A minibinder against a DUF4333 domain

The binder covers a surface of the DUF4333 domain-containing protein from Leucobacter chromiiresistens that takes in an exposed strand edge, the end of a helix and nearby loops. Aliphatic and aromatic side chains line it, with charged ones around the rim. Nothing described here has been made or assayed: structures and effects on binding alike are computed.

Target sequence: MVGCSNSGPTEIKPADLETKVAALLKTEWKPEVTCPDAIKVEEGASTACSFVRNDGEAKDVKFPLDVVIVSVGDDGEPRFDVEIGYPDQG

Starting binder, 91 residues: NNLKNISKFNIIILRIFIKILIKAFLGGLEAELKLPGLQIEAKKGKLTISHKGRTITIPKSEVSEETLLKKILRLIKNSKKFEFSLRIKQQ

Here is the predicted structure of the unmutated complex.
Amino acid sequence: MVGCSNSGPTEIKPADLETKVAALLKTEWKPEVTCPDAIKVEEGASTACSFVRNDGEAKDVKFPLDVVIVSVGDDGEPRFDVEIGYPDQG
Amino acid sequence: NNLKNISKFNIIILRIFIKILIKAFLGGLEAELKLPGLQIEAKKGKLTISHKGRTITIPKSEVSEETLLKKILRLIKNSKKFEFSLRIKQQ
Repeated sequence: MVGCSNSGPTEIKPADLETKVAALLKTEWKPEVTCPDAIKVEEGASTACSFVRNDGEAKDVKFPLDVVIVSVGDDGEPRFDVEIGYPDQG
Repeated sequence: NNLKNISKFNIIILRIFIKILIKAFLGGLEAELKLPGLQIEAKKGKLTISHKGRTITIPKSEVSEETLLKKILRLIKNSKKFEFSLRIKQQ
């Protein structure tokens, strides 16, 4: 970027993405979100994440969770959609 | 109890999806829970169930995990497939 300070990062690192996704779910049972890869802060970028429930029934069941950047605000803040799928079954 | 056609595992998974849907709805987000032959959508401050071409709005007083679970289970009691997906849109 030339000519000004970035108003936000060019990518969201895995740990930061995990935090953002967990905040969106806002559940009492403290989901553990895992995002192995960073995601670029650009419209249309996507990455495959997952979550598990850390307590109660379905503990250790892994839910696929896809993240897609749908827009980036003027302040550099990304907006994203999440799609949670049925647990993977062998 | 006539729900033994639906595994306990699938009921647990459905409860999890319903909890997330309710939190999204109460938080003012758009969300959609898809099930075989049935769709529940949170949009524009309304929660609706669509089944077999009929759509009803869920009164806010009936938005709870147990009430939604009972409504869903009655509508899908004979389904052989239980595949769910839940989409949440960040405003």

The binder's first helix lies across the target's W29, F63 and I84, while its fifth strand pairs with the target's backbone from F80 to I84. Each design makes one or more swaps in the working design, the best so far, and is judged against it. Swap positions always refer to the binder.

The first design changes F to R at position 9, R to K at position 87 and Q to E at position 90, and is predicted to be tolerated. R9 gives up the ring's packing on the target's V61 and P87, while K87 gains a salt bridge to the target's D81. E90 keeps its hydrogen bonds to the target's F80 and also reaches the target's L24. Gains and losses may cancel, and the starting binder remains the working design.

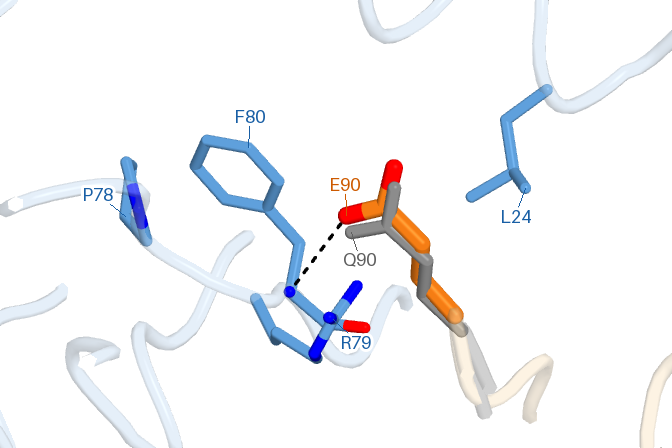
Q to E at position 90 near the target's L24 and F80, with the old side chain gray, the new one orange and target residues blue. Throughout, dashed lines are the polar contacts of just the one model drawn; a bond that most other predictions lack is treated as absent in the text.

Swapping I to W at position 13, F to L at position 17 and F to M at position 84 is predicted to be damaging. W13 keeps the old contacts and adds the target's G85, but L17 loses the target's F63 and G85. M84 still rests on the target's Y86, without the earlier backbone hydrogen bond. Any of these reshaped hydrophobic side chains could be responsible, and none is kept.

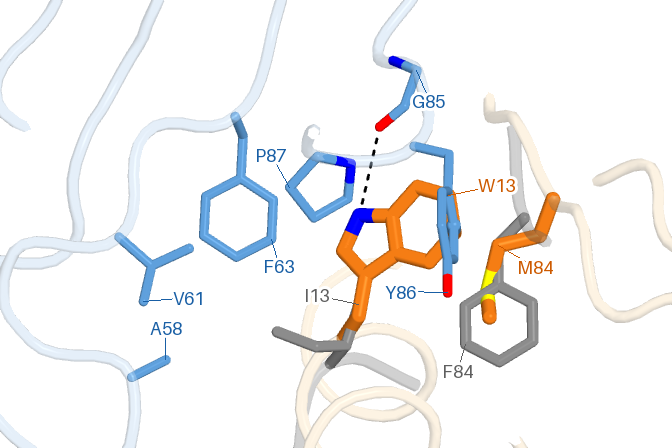
I to W at position 13 and F to M at position 84, with the target's F63, Y86 and P87.

On its own, I to T at position 20 is predicted to be damaging. Isoleucine packs against the target's W29; threonine does too, and adds a hydrogen bond to it. That bond apparently fails to repay the loss of nonpolar bulk and the cost of stripping water from a hydroxyl. Isoleucine stays.

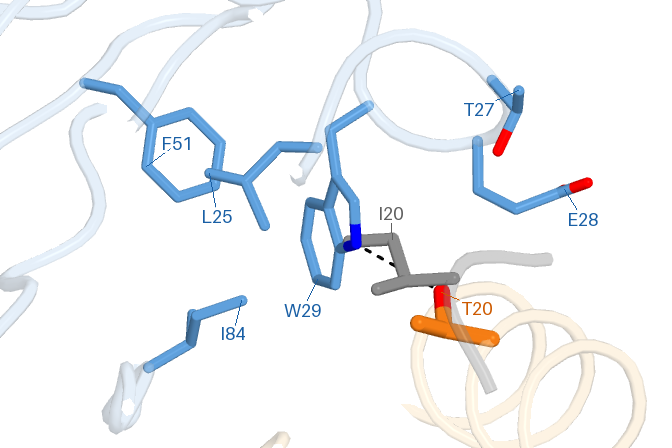
I to T at position 20 beside the target's L25, W29 and F51.

The next design combines I to E at position 13, L to R at position 29 and L to F at position 86. It is predicted to be severely damaging and is dropped. E13 loses the target's Y86 and brings a carboxylate against the target's F63 and P87, a plausible penalty since neither can neutralize it. R29 gains a hydrogen bond to the backbone of the target's L24, and F86 preserves the pairing and packing with the target's I84, though neither swap is thereby cleared.

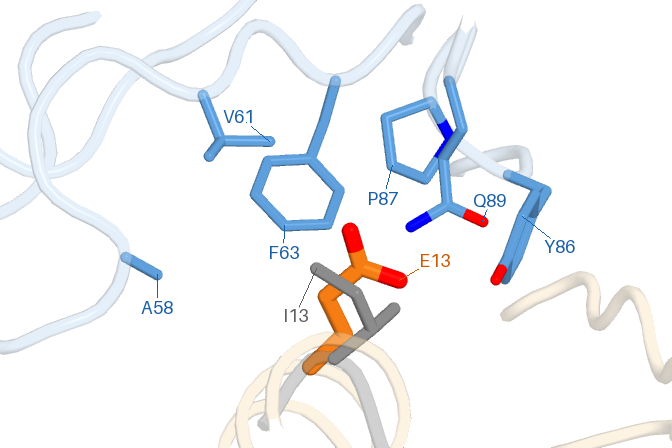
I to E at position 13 among the target's F63, Y86 and P87.

Together, K to A at position 23, F to D at position 84 and I to V at position 88 are predicted to be severely damaging. The complex can no longer be modelled with confidence, so new contacts are unknown. The old side chains supply a salt bridge to the target's E28 and packing on its Y86 and L24, respectively. Replacing an aromatic ring with a short acid is the most drastic change, but all three are discarded without a proven culprit.

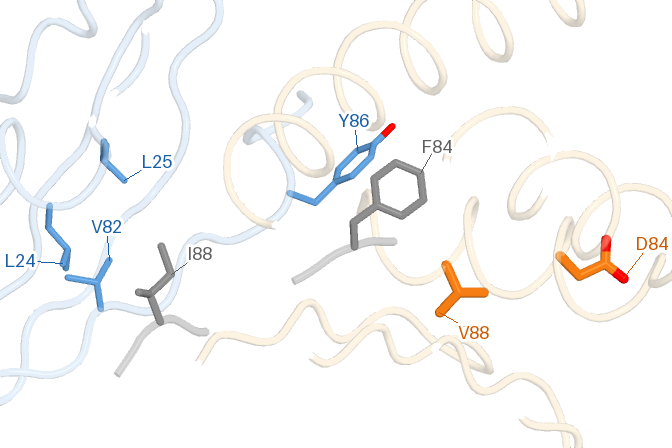
I to V at position 88 and F to D at position 84, laid onto the earlier pose beside the target's L24, V82 and Y86.

A design with I to N at position 20, K to M at position 23 and Q to L at position 90 is predicted to be damaging and is set aside. M23 trades the salt bridge for packing on the target's K26. L90 picks up the target's L24 and V82, while the binder's I88 loses the former. N20, like threonine, hydrogen bonds to the target's W29, reinforcing the suspicion that polar groups suit this spot poorly.

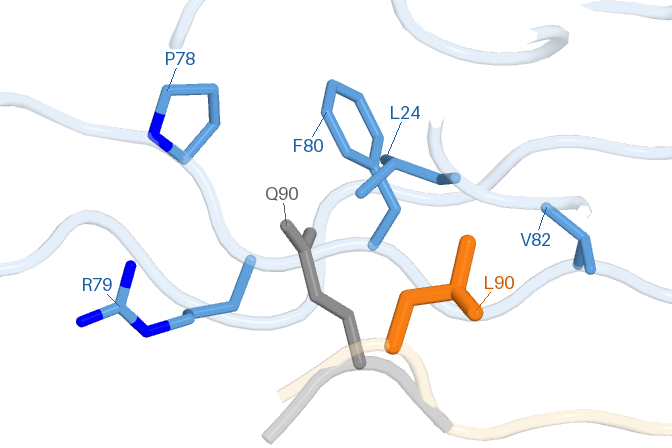
Q to L at position 90 with the target's L24, F80 and V82.

Changing K to Q at position 23, E to H at position 83 and K to A at position 89 is predicted to be tolerated. Q23 forfeits the salt bridge to the target's E28 and A89 most of the contact with the target's D81, while H83 settles against the target's Y86. The binder's R87 now pairs with that aspartate, perhaps compensating. Neither lysine seems essential, but without a gain the working design stands.

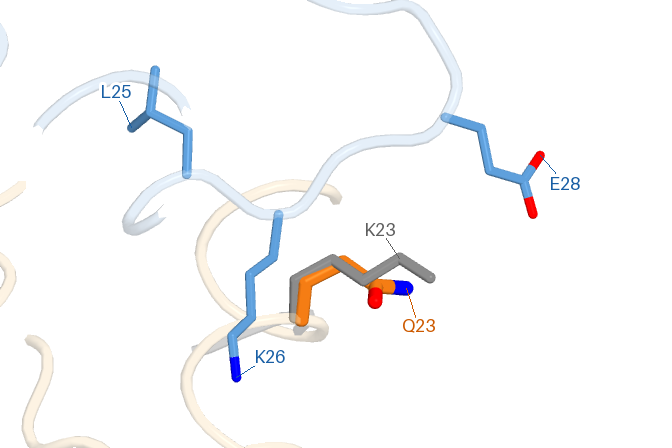
K to Q at position 23 near the target's L25, K26 and E28.

The set of F to P at position 9, F to Y at position 17 and I to T at position 88 is predicted to be damaging. Y17 adds hydrogen bonds to the target's backbone at G85 and Y86, but P9 leaves the target's V61 and P87, and T88 leaves its L24. Lost packing may outweigh the new bonds, and proline can also disturb a helix. The set is not retained.

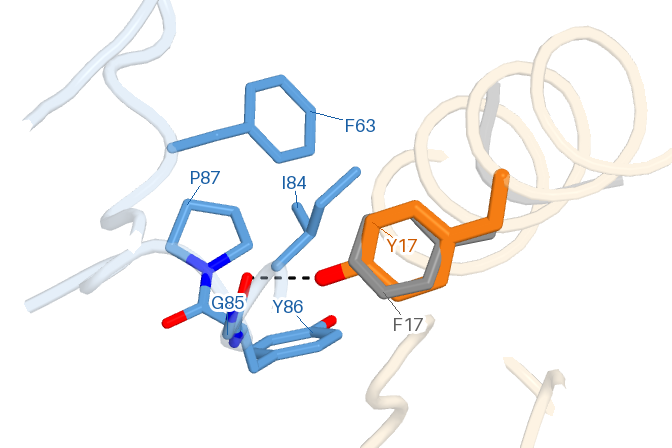
F to Y at position 17 beside the target's F63, I84, G85 and Y86.

With K to S at position 23, E to L at position 83 and Q to K at position 91, the change is predicted to be tolerated. S23 cannot keep the salt bridge, L83 finds no lasting partner, and K91 only grazes the target's R79, losing a backbone hydrogen bond. These peripheral contacts appear to count for little here. The starting binder continues as the working design.

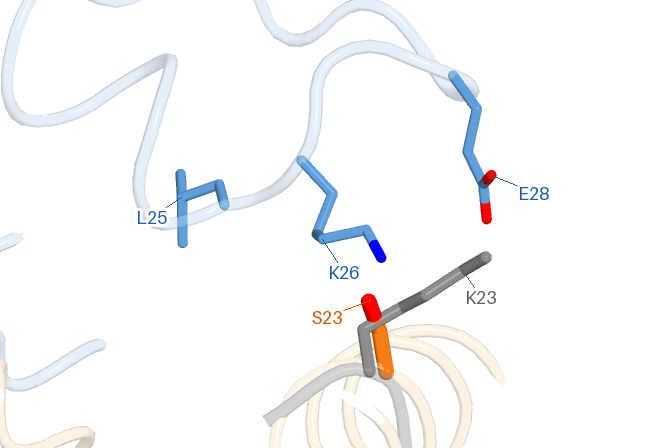
K to S at position 23 near the target's K26 and E28.

Swapping I to V at position 12, L to S at position 86 and R to Q at position 87 is predicted to be severely damaging, with no dependable model of the complex. In the working design, I12 lies on the target's E57 and A58, L86 pairs with and packs on its I84, and R87 makes only glancing contact. Serine would strip hydrophobic cover from the paired strands, which makes it a likely but unisolated cause. All three are dropped.

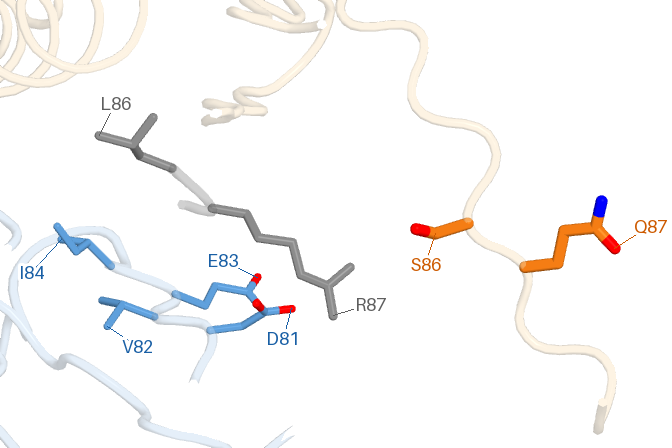
R to Q at position 87 and L to S at position 86, laid onto the earlier pose along the target's D81 to I84.

Taken alone, Q to E at position 90 is predicted to be tolerated. The nearly identical shape preserves the hydrogen bonds and packing with the target's F80 and adds contact with its L24. The charge seems to make little difference in this setting, and the swap is not adopted.

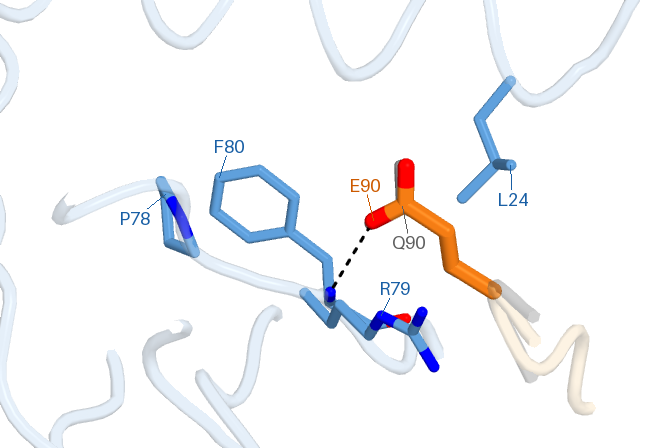
Q to E at position 90 with the target's L24, R79 and F80.

The combination of F to I at position 17, Q to L at position 90 and Q to F at position 91 is predicted to be advantageous, and becomes the working design. L90 keeps the backbone pairing with the target's F80 and packs on both that ring and the target's L24. F91 exchanges a hydrogen bond for packing on the target's R79. Surprisingly, I17 makes no lasting target contact, where phenylalanine meets the target's F63, I84 and G85. Contacts shift elsewhere too, with the binder's K19 reaching the target's E28 and the binder's F82 the target's Y86. The interface may have reseated, and no single swap can take the credit.

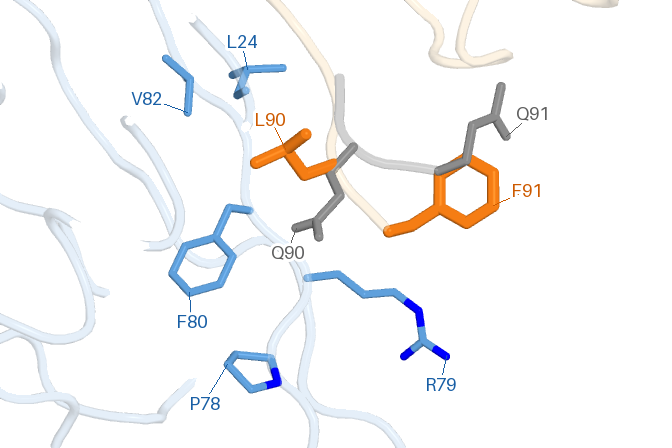
Q to L at position 90 and Q to F at position 91 beside the target's L24, R79 and F80.

From there, L to E at position 90 is predicted to be advantageous and is carried forward. E90 retains only the backbone pairing with the target's F80, shedding leucine's packing, and the binder's F91 leaves the target's R79. Meanwhile the binder's I88 gains the target's V82, and the binder's K23 hydrogen bonds to the target's backbone at A23 and L24. Such carbonyls at a helix end make good partners for lysine. Any benefit seems indirect, since the glutamate's own contacts do not explain it.

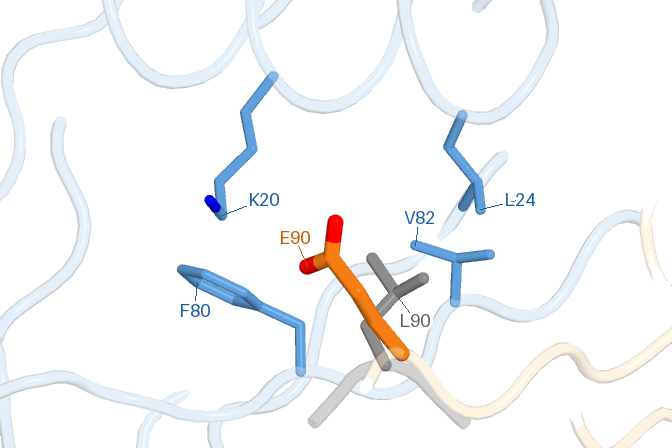
L to E at position 90 near the target's K20, L24 and F80.

The single swap R to Y at position 87 is predicted to be severely damaging, so arginine stays. In the working design it forms a salt bridge with the target's E83, whereas tyrosine finds no stable partner. The binder's K23 also loses its hydrogen bonds, and its I16 leaves the target's R53. These distant losses suggest a wider disturbance than one broken ion pair.

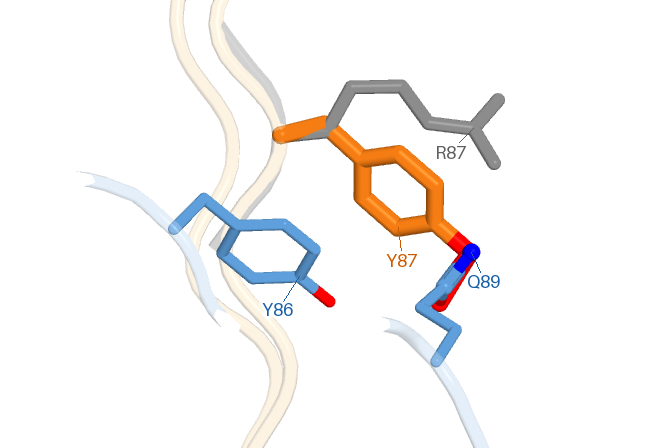
R to Y at position 87, with the old binder laid onto the new pose near the target's Y86 and Q89.

By itself, F to R at position 9 is predicted to be tolerated. Packing on the target's V61 gives way to a salt bridge with its D60 and a hydrogen bond to its Q89. This rim position appears to accept either chemistry, and the working design keeps phenylalanine.

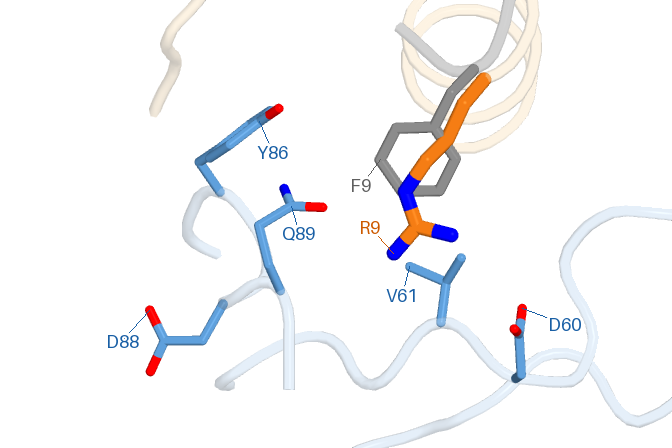
F to R at position 9 among the target's D60, V61 and Q89.

The same swap elsewhere, F to R at position 84, is predicted to be severely damaging. In the working design this ring nestles among the target's F63, I84, G85, Y86 and P87, while arginine merely brushes the glycine and tyrosine. A flexible, charged chain is presumably a poor filling for this largely nonpolar hollow, consistent with the poor showing of the aspartate design. Phenylalanine is retained.

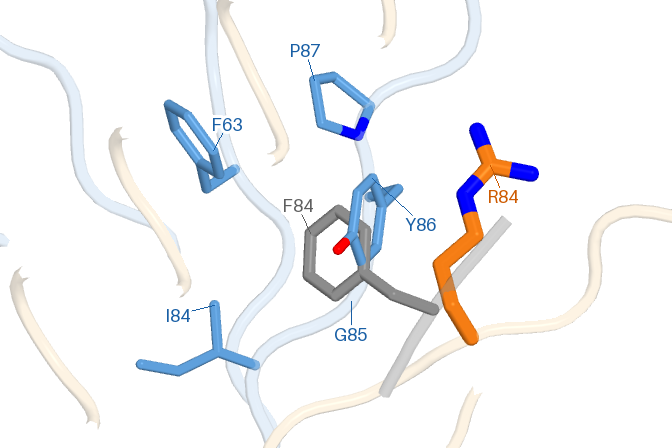
F to R at position 84 beside the target's F63 and I84 to P87.

Changing K to R at position 8, I to L at position 16 and R to K at position 87 is predicted to be tolerated, leaving the working design as it is. R8 gains a salt bridge to the target's E57, and L16 keeps the target's F63 while exchanging its R53 for its W29. K87 loses the salt bridge to the target's E83, so that bridge alone probably does not account for the harm from tyrosine.

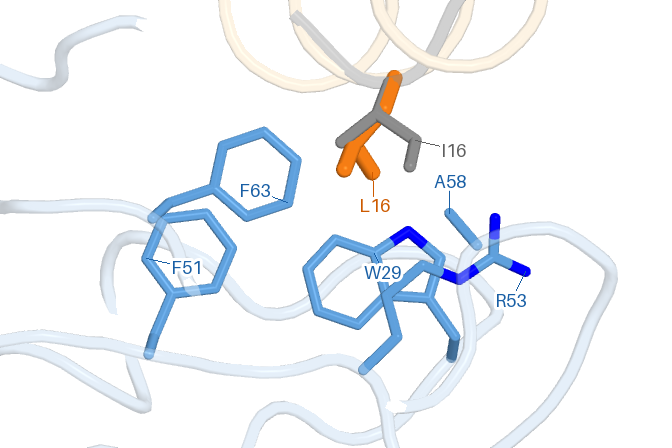
I to L at position 16 among the target's W29, R53 and F63.

A to N at position 24 is predicted to be tolerated. Alanine makes no regular target contact, while asparagine hydrogen bonds to the backbone of the target's L24. The binder's K19 and K23 lose some packing, possibly offsetting the new bond, and the swap is not taken up.

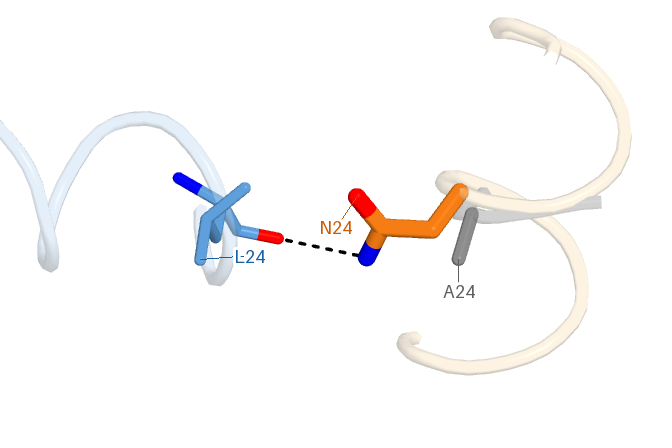
A to N at position 24 beside the target's L24.

The best design overall carries F to I at position 17, Q to E at position 90 and Q to F at position 91. It is predicted to be strongly advantageous relative to the start, and its interface is modelled with confidence.

Final binder: NNLKNISKFNIIILRIIIKILIKAFLGGLEAELKLPGLQIEAKKGKLTISHKGRTITIPKSEVSEETLLKKILRLIKNSKKFEFSLRIKEF

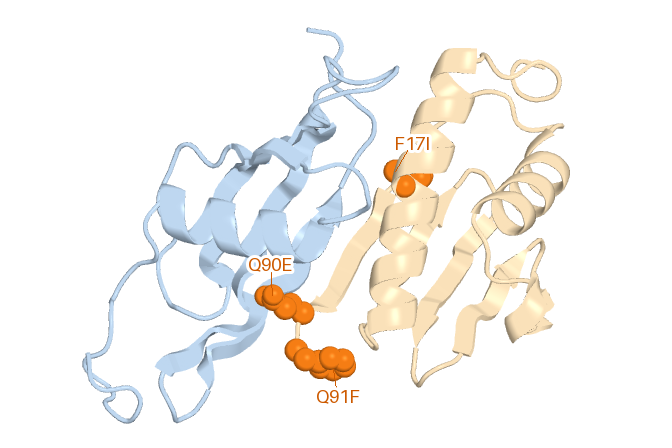
The final complex, with the target pale blue, the binder pale orange and side chains that differ from the start as orange spheres.

The predictions favor a binder that pairs with the target's strand at F80, V82 and I84, through binder positions 90, 88 and 86, and covers the adjoining surface with nonpolar side chains. The clearest preferences are phenylalanine at position 84, against the target's F63 and Y86, and isoleucine at position 20, which ends up against the target's L25, F51 and I84. Binder residues I13, L86 and I88 also look worth keeping, although they are only ever changed alongside others, and position 16 appears to accept isoleucine or leucine.

At the rim, the predictions favor arginine or lysine over tyrosine at position 87, and glutamate over leucine at position 90 when the binder has I17 and F91. Positions 9, 23, 24, 83 and 89 allow some variety. The changes to avoid are those that put charge or small polar groups into the hydrophobic center, where even a new hydrogen bond is not predicted to make up for the loss of a nonpolar side chain.